Substitutions in a nanobody against PTS lactose transporter subunit IIA

The target is the bacterial PTS system lactose-specific transporter subunit IIA: MEKYEQIAFQIISNVGMAKSTFMEAISKSKEGNYTDADNLLKEGNQYLIDGHKVHKDLIQEEAKGESIPMNLLLVHAEDQLMSSEIIKEMAKELIYIHKHYKNN

The starting nanobody binder, numbered sequentially along its chain, is: QVQLVESGGGLVQAGGSLRLSCAASGFTFKIINDWWYRQAPGKEREWVAAIDNDEGLIWYADSVKGRFTISRDNAKNTVYLQMNSLKPEDTAVYYCNVESGTGKGKLEQYWGQGTQVTVSA

The two are predicted to dock like this:
Amino acid sequence: MEKYEQIAFQIISNVGMAKSTFMEAISKSKEGNYTDADNLLKEGNQYLIDGHKVHKDLIQEEAKGESIPMNLLLVHAEDQLMSSEIIKEMAKELIYIHKHYKNN
Amino acid sequence: QVQLVESGGGLVQAGGSLRLSCAASGFTFKIINDWWYRQAPGKEREWVAAIDNDEGLIWYADSVKGRFTISRDNAKNTVYLQMNSLKPEDTAVYYCNVESGTGKGKLEQYWGQGTQVTVSA
Repeated sequence: MEKYEQIAFQIISNVGMAKSTFMEAISKSKEGNYTDADNLLKEGNQYLIDGHKVHKDLIQEEAKGESIPMNLLLVHAEDQLMSSEIIKEMAKELIYIHKHYKNN
Repeated sequence: QVQLVESGGGLVQAGGSLRLSCAASGFTFKIINDWWYRQAPGKEREWVAAIDNDEGLIWYADSVKGRFTISRDNAKNTVYLQMNSLKPEDTAVYYCNVESGTGKGKLEQYWGQGTQVTVSA
């Protein structure tokens, strides 16, 4: 029962789905489907919010004195949260570019 | 309809091997994780192994490290659990679980029916 590895996998799962969804949003904007792109941005952001929520719960356990082992899986969960925030911002910019620079 | 079909369970002598399969079908949204759990009679269900389908990250419970190997065939949408050096303590019903997107920004879990693994002394 490695509770904290399971929690790390929960963070990674939500963040991984967020990243995949943001990439699909970019793809829809390339196709000119800006409604789907915007909806996918909203969906991806919700996965990211859920990933941060799980992470916050973990931090609060440590603040209460729970000894949380730091391993590479937890470090990876941390770096994926940050990378997905960046991917979200890049997806927003790329959708804007496709929407406004693909003039006919 | 989404379906998860486990196979490969059975009776084996201690020290033997089995390979479990979990085939997924009917999923519209990406399966982001595959999990194996097991439940022995009278015990709580425990996490055995996991594979992340985005990066291929893998985790094992301490009790199975070095003996079990999880893998995934994305073309077949099937996850495997290779179980080597089996012990009587590995006797349990083994369940696969997948986490999938829903299109609504929530992950959902889906469970198979389970496959019995019995390891005799």

All structures and effects here are computed rather than measured, with each outcome resting on how a predicted interface scores.

1. In the binder's CDR3 loop, Glu99 hydrogen-bonds to target Ser13. What follows from changing glutamate 99 to tyrosine? Prediction: The mutant scores level with the starting design, which remains the incumbent. Tyr99 finds no steady partner, and contacts with target Met17, Glu43 and Tyr47 lapse elsewhere. New packing of binder Trp59 against target Leu73 may compensate.

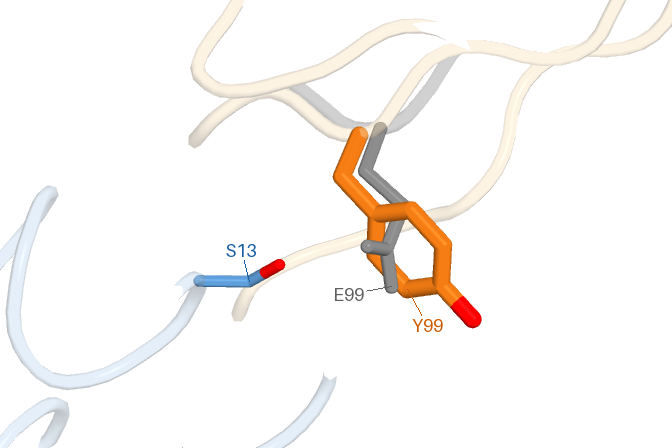
Glutamate 99 to tyrosine near target Ser13, with the old side chain gray, the new orange and the target blue. Each close-up shows one of several predicted models, with close polar atoms joined by dashes; the discussion ignores those that don't recur across predictions.

2. Binder Ile51 in CDR2 grazes target Phe9, while Gly105 in CDR3 skims target Glu43, Gln46, Tyr47 and Asp50. How do isoleucine 51 to leucine and glycine 105 to asparagine fare together? Prediction: They score below the incumbent. No reliable placement emerges, so contacts cannot explain the loss.

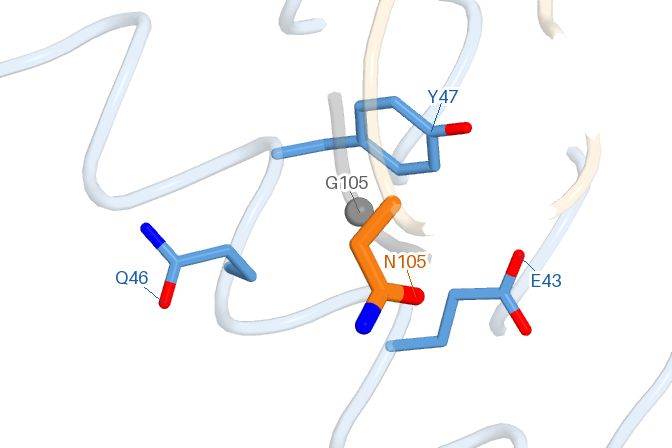
Glycine 105 to asparagine near target Glu43, Gln46 and Tyr47.

3. Binder Glu55 in CDR2 packs against and hydrogen-bonds to target His76, and Lys106 in CDR3 forms a salt bridge with target Asp50. What about glutamate 55 to methionine with lysine 106 to asparagine? Prediction: The pair is predicted to weaken binding, and its position is uncertain. Methionine is a poor hydrogen-bond partner and asparagine is uncharged, so either could cost a polar anchor.

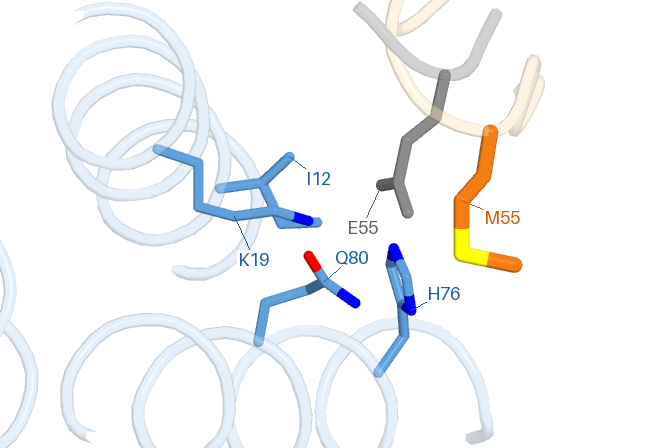
Glutamate 55 to methionine near target Ile12, Lys19, His76 and Gln80.

4. Binder Glu55 bonds to target His76, and Gly101 in CDR3 lightly meets target Met17 and Tyr47. What comes of glutamate 55 to asparagine with glycine 101 to tryptophan? Prediction: A large predicted loss, with no dependable bound structure. The shorter asparagine may miss the histidine, or tryptophan may crowd the loop.

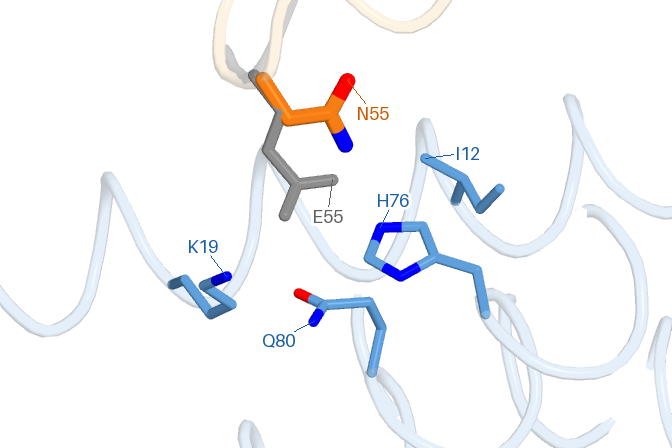
Glutamate 55 to asparagine, laid on the incumbent's pose near target His76 and Gln80.

5. Binder Leu57 in CDR2 rests against target Ile12, and Gly105 skims the target helix bearing Tyr47. How does leucine 57 to isoleucine with glycine 105 to leucine compare? Prediction: It is far inferior by the score and cannot be placed confidently. Isoleucine stays hydrophobic but branches nearer the backbone, while leucine adds bulk at 105; either might disturb the fit.

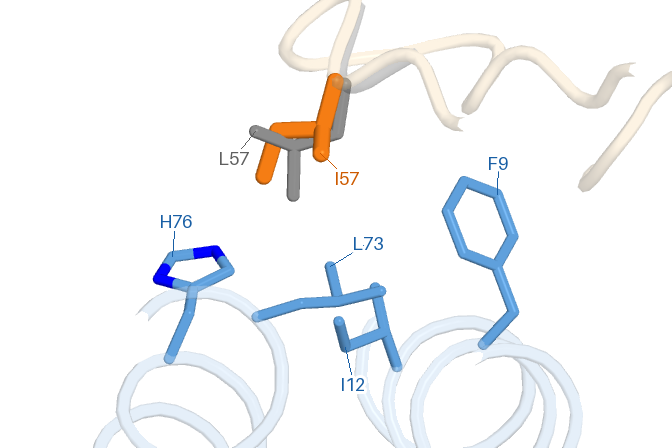
Leucine 57 to isoleucine, laid on the incumbent's pose near target Phe9, Ile12 and Leu73.

6. Binder Leu57 contacts target Ile12, and Gly103 in CDR3 makes a backbone hydrogen bond with target Glu43. What is the effect of leucine 57 to tryptophan with glycine 103 to leucine? Prediction: The predicted effect is strongly negative, and the arrangement is unresolved. Both side chains grow, so crowding at either site is plausible.

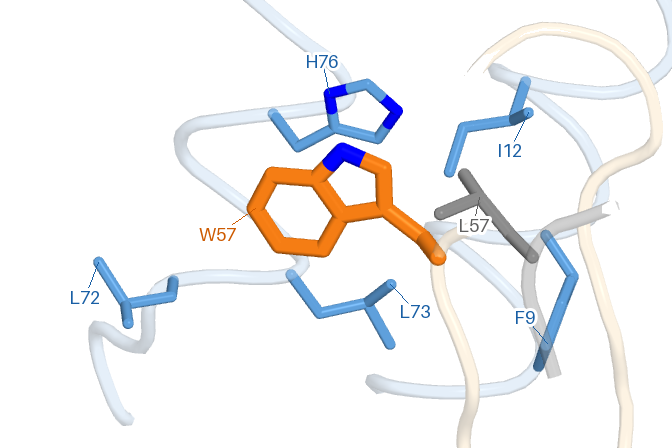
Leucine 57 to tryptophan near target Phe9, Ile12, Leu73 and His76.

7. Binder Asn33 in CDR1 hydrogen-bonds to target Ser13. What does asparagine 33 to glutamine do? Prediction: It is predicted to strengthen binding, and this mutant becomes the incumbent. Gln33 bonds to the backbone of target Phe9 and packs against both Phe9 and Ser13. One extra methylene apparently lets the same amide reach a new partner while covering more of the helix.

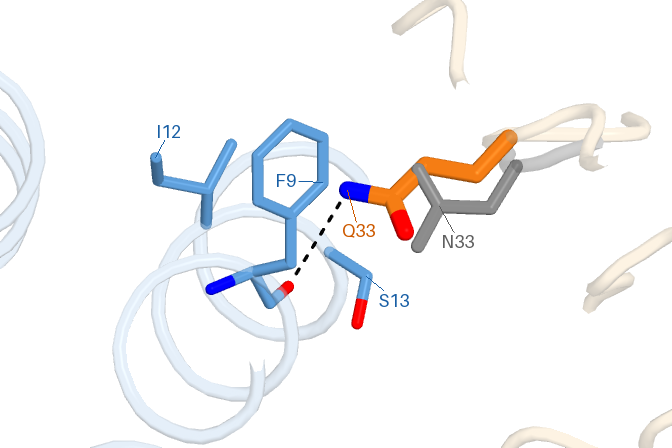
Asparagine 33 to glutamine near target Phe9, Ile12 and Ser13.

8. Binder Leu57 now only brushes target Phe9, Ile12, Leu73 and His76, and Gly105 still lies lightly against the target's Tyr47 helix. What about leucine 57 to tyrosine with glycine 105 to alanine? Prediction: The mutant scores far below the incumbent, without a trustworthy placement. The ring may not fit, or position 105 may need glycine's backbone freedom.

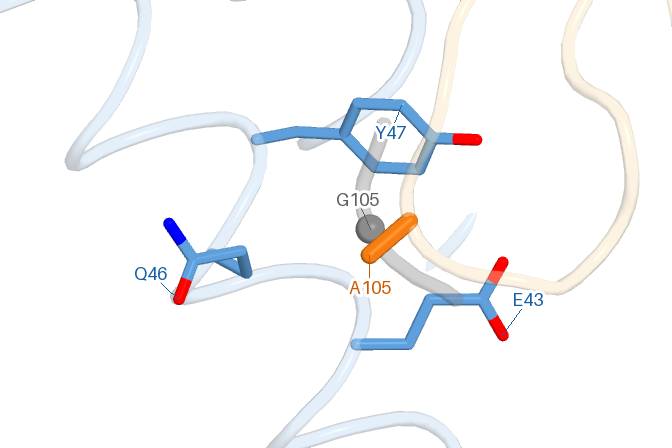
Glycine 105 to alanine near target Glu43, Gln46 and Tyr47.

9. Binder Gly103 bonds to target Glu43, and Leu107 in CDR3 nestles against target Ser13, Asn14, Met17 and Tyr47. How do glycine 103 to valine and leucine 107 to glutamate fare? Prediction: They are predicted to weaken binding greatly, leaving the geometry in doubt. Burying a charge against methionine and tyrosine is probably costly, and branched valine may also strain the loop.

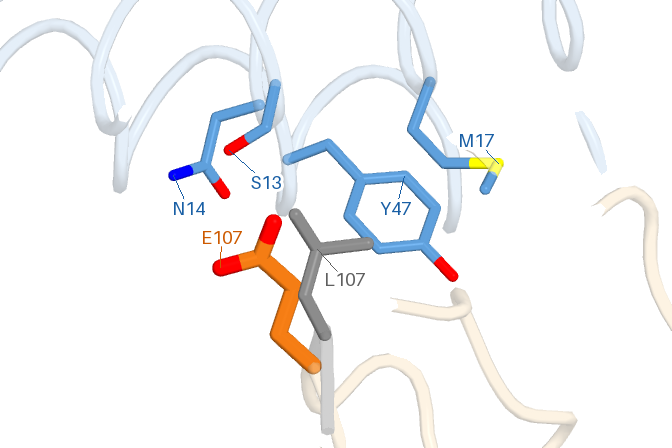
Leucine 107 to glutamate, laid on the incumbent's pose near target Met17 and Tyr47.

10. Binder Asp54 in CDR2 packs against target Gly16 and forms a salt bridge with target Lys19, while Gly103 bonds to target Glu43. What follows from aspartate 54 to asparagine with glycine 103 to serine? Prediction: The score is essentially unchanged, and the incumbent stays. Asn54 keeps the packing without the salt bridge, and Ser103 merely grazes Glu43. Neither lost interaction seems essential.

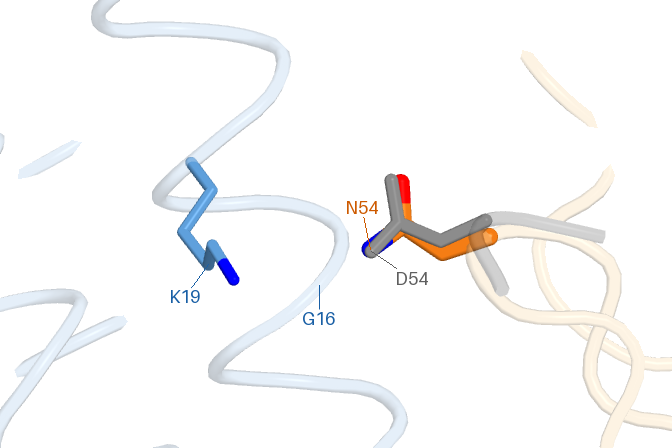
Aspartate 54 to asparagine near target Gly16 and Lys19.

11. Binder Asp52 in CDR2 just reaches target Ile12, and Ser100 in CDR3 just reaches target Met17. What comes of aspartate 52 to leucine with serine 100 to arginine? Prediction: The predicted effect is negative. Leu52 packs against target Phe9 and Ile12, but Arg100 has no steady partner. Binder Gln33 trades packing on target Ser13 for a hydrogen bond, and binder Lys30 and Asp54 lose their packing on target Met17 and Gly16. Those losses may outweigh the added hydrophobic contact.

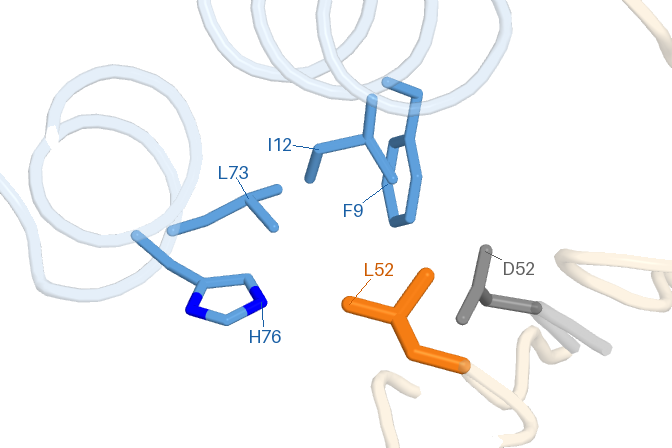
Aspartate 52 to leucine near target Phe9, Ile12, Leu73 and His76.

12. Binder Gly103 bonds to target Glu43, and Gly105 skims target Glu43, Gln46, Tyr47 and Asp50. How does glycine 103 to asparagine with glycine 105 to arginine compare? Prediction: The predicted loss is large, and no convincing complex appears. Arginine might seem suited to the acidic neighbours, but replacing two glycines could alter the loop's shape.

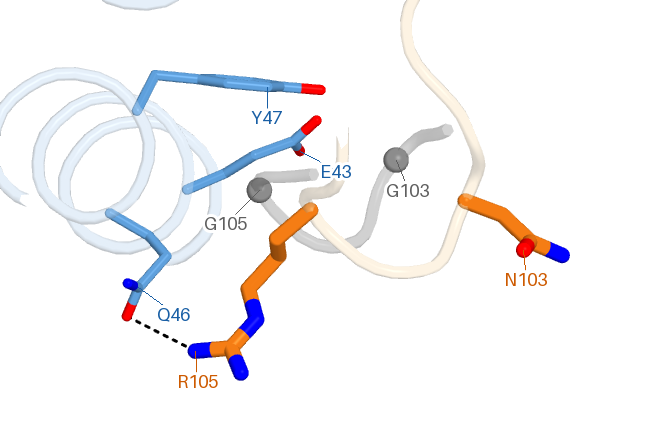
Glycine 103 to asparagine and glycine 105 to arginine near target Glu43, Gln46 and Tyr47.

13. Binder Ile32 in CDR1 sits against target Ser13, Gly16 and Met17, and Gly101 brushes target Met17 and Tyr47. What about isoleucine 32 to leucine with glycine 101 to glutamine? Prediction: By the score this mutant is far inferior, and its placement is unreliable. Both substitutions border Met17, where a changed shape may be hard to accommodate.

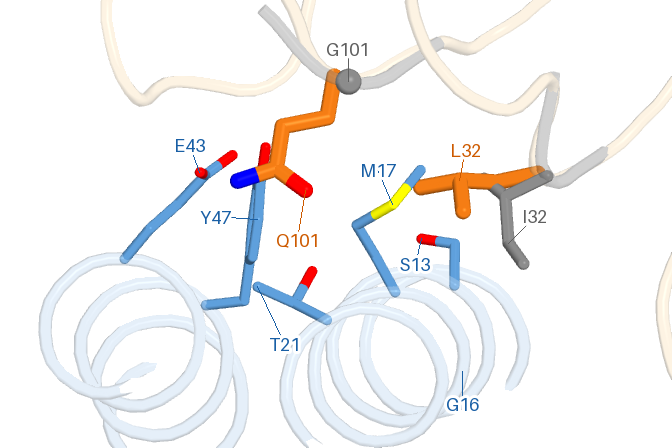
Isoleucine 32 to leucine and glycine 101 to glutamine, laid on the incumbent's pose near target Met17 and Tyr47.

14. Binder Asp52 grazes target Ile12, while Ile58, also in CDR2, has no steady target contact. What is the effect of aspartate 52 to asparagine with isoleucine 58 to tryptophan? Prediction: A predicted gain, making this the incumbent. Asn52 packs against target Ile12, and Trp58 brushes target Phe9. Binder Leu57 settles on target Phe9 and Leu73, and framework Trp47 on target Glu2, although binder Asp54 loses its packing and salt bridge. A neutral amide may suit this hydrophobic patch better than a charge, but neither substitution is tested alone.

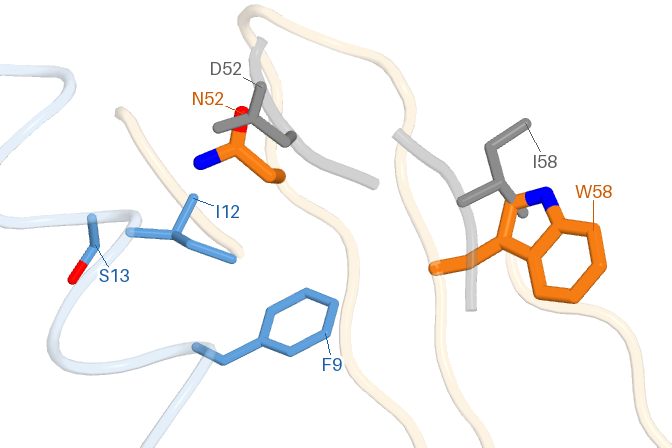
Aspartate 52 to asparagine and isoleucine 58 to tryptophan near target Phe9, Ile12 and Ser13.

15. Binder Gly101 brushes target Met17 and Tyr47, and Gly105 skims target Glu43, Gln46, Tyr47 and Asp50. How do glycine 101 to arginine and glycine 105 to aspartate fare? Prediction: They score far below the incumbent and yield no reliable placement. Aspartate could be repelled by the acidic neighbours, though trouble with every replacement at 105 suggests a need for glycine itself.

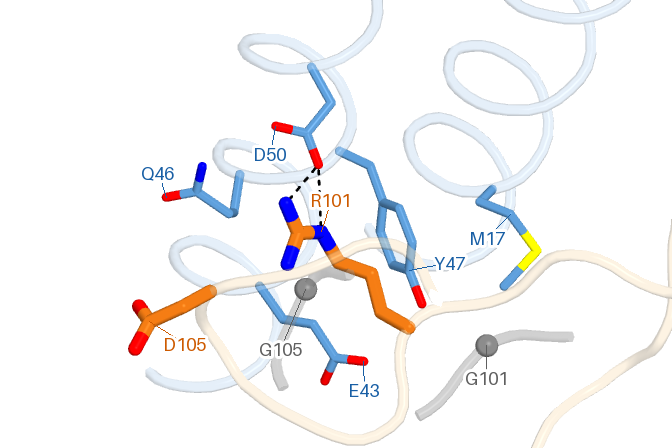
Glycine 101 to arginine and glycine 105 to aspartate near target Met17, Glu43, Tyr47 and Asp50.

16. Binder Glu99 hydrogen-bonds to target Ser13, and Thr102 in CDR3 makes a backbone hydrogen bond with target Tyr47. What follows from glutamate 99 to glutamine with threonine 102 to serine? Prediction: The mutant is superior by the score and becomes the incumbent. Both bonds persist, so the contacts do not explain the gain. Shedding a charge or a methyl group might ease the fit.

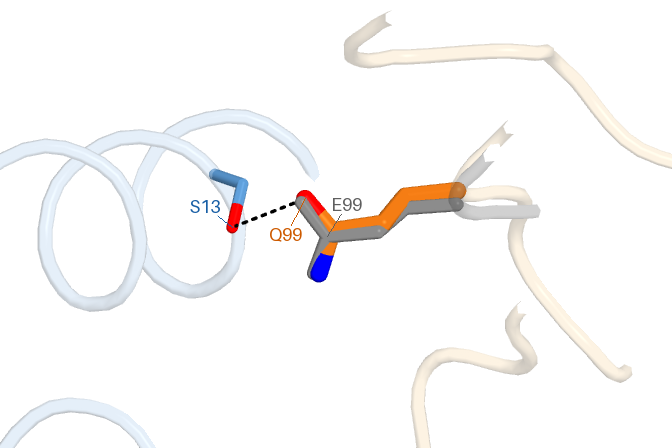
Glutamate 99 to glutamine near target Ser13.

17. Binder Ile32 packs against target Ser13, Gly16 and Met17, and Lys106 pairs with target Asp50. What comes of isoleucine 32 to proline with lysine 106 to arginine? Prediction: The result is a predicted loss. Pro32 retains only Met17. Arg106 keeps the salt bridge and packs against target Gln46, but approaches the like charge of target Lys53. Binder Asn52 shifts from target Ile12 to Phe9, and contacts with target Leu73 and Glu43 lapse at binder Leu57 and Gly103. Thinner packing or repulsion could be responsible.

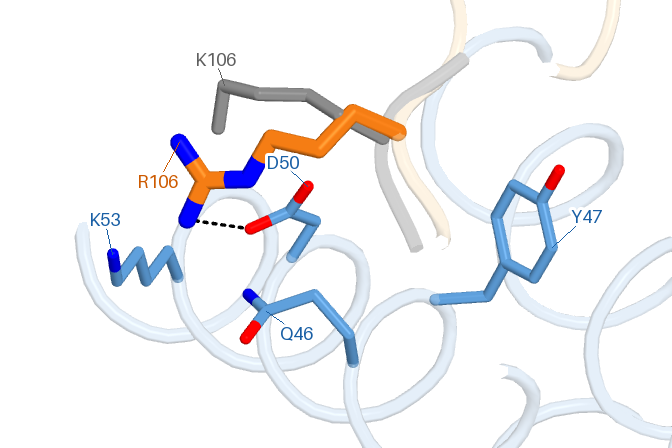
Lysine 106 to arginine near target Gln46, Tyr47, Asp50 and Lys53.

18. Binder Asp54 now only grazes target Gly16, and Gly101 lightly meets target Met17 and Tyr47. What about aspartate 54 to lysine with glycine 101 to alanine? Prediction: The predicted effect is strongly negative. Lys54 hydrogen-bonds to target Ser20 and Ala101 packs against target Met17, while binder Lys30 loses its contacts with both. Smaller shifts occur at binder Trp47, Leu57 and Trp59. The newcomers may displace Lys30, or the loop may need glycine at 101.

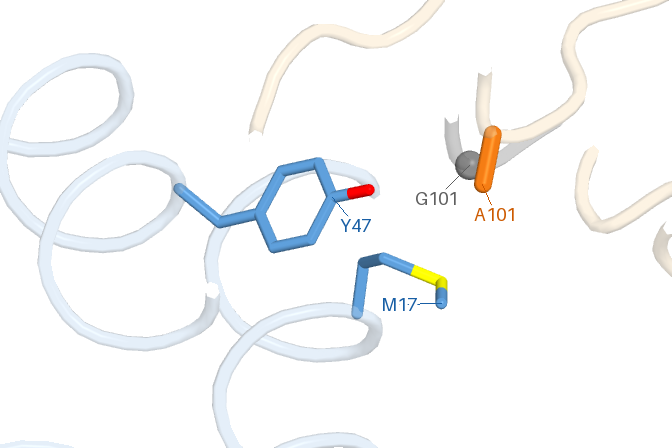
Glycine 101 to alanine near target Met17 and Tyr47.

The best design is mutant 16, carrying asparagine 33 to glutamine, aspartate 52 to asparagine, isoleucine 58 to tryptophan, glutamate 99 to glutamine and threonine 102 to serine. It scores far above the start, with a moderately confident predicted interface.

Its sequence is: QVQLVESGGGLVQAGGSLRLSCAASGFTFKIIQDWWYRQAPGKEREWVAAINNDEGLWWYADSVKGRFTISRDNAKNTVYLQMNSLKPEDTAVYYCNVQSGSGKGKLEQYWGQGTQVTVSA

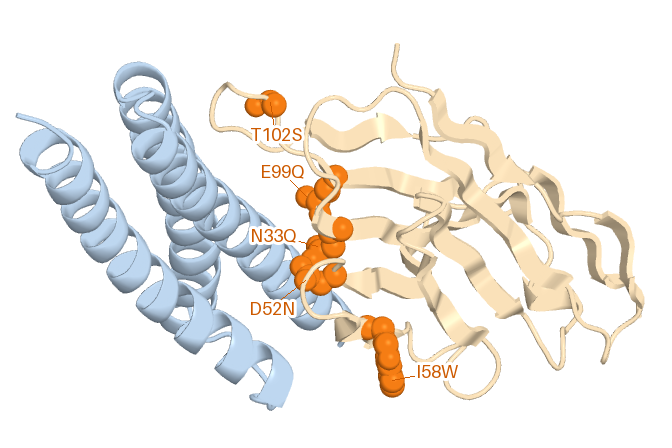
The final complex, target pale blue and binder pale orange, with side chains that differ from the start as orange spheres.

The predictions favor hydrophobic cover for this helical target: binder Trp35, Ala50, Leu57 and Trp59 around target Phe9, and binder Ile32 and Leu107 against target Met17. Near target Phe9, Ile12 and Ser13 they favor neutral amides at binder positions 33, 52 and 99, with only Gln33 shown to help on its own. They also favor keeping binder Glu55 by target His76, Lys106 by target Asp50, and Ser102 with its backbone bond to target Tyr47.

The CDR3 loop appears to need small residues. Every mutant replacing Gly101 or Gly105 scores lower, and at 103 only serine is tolerated among the replacements tried, although all were paired with another substitution. With that caveat, the predictions argue against bulk at these glycines, a charge at 107, and reshaping the side chains at 32 and 57.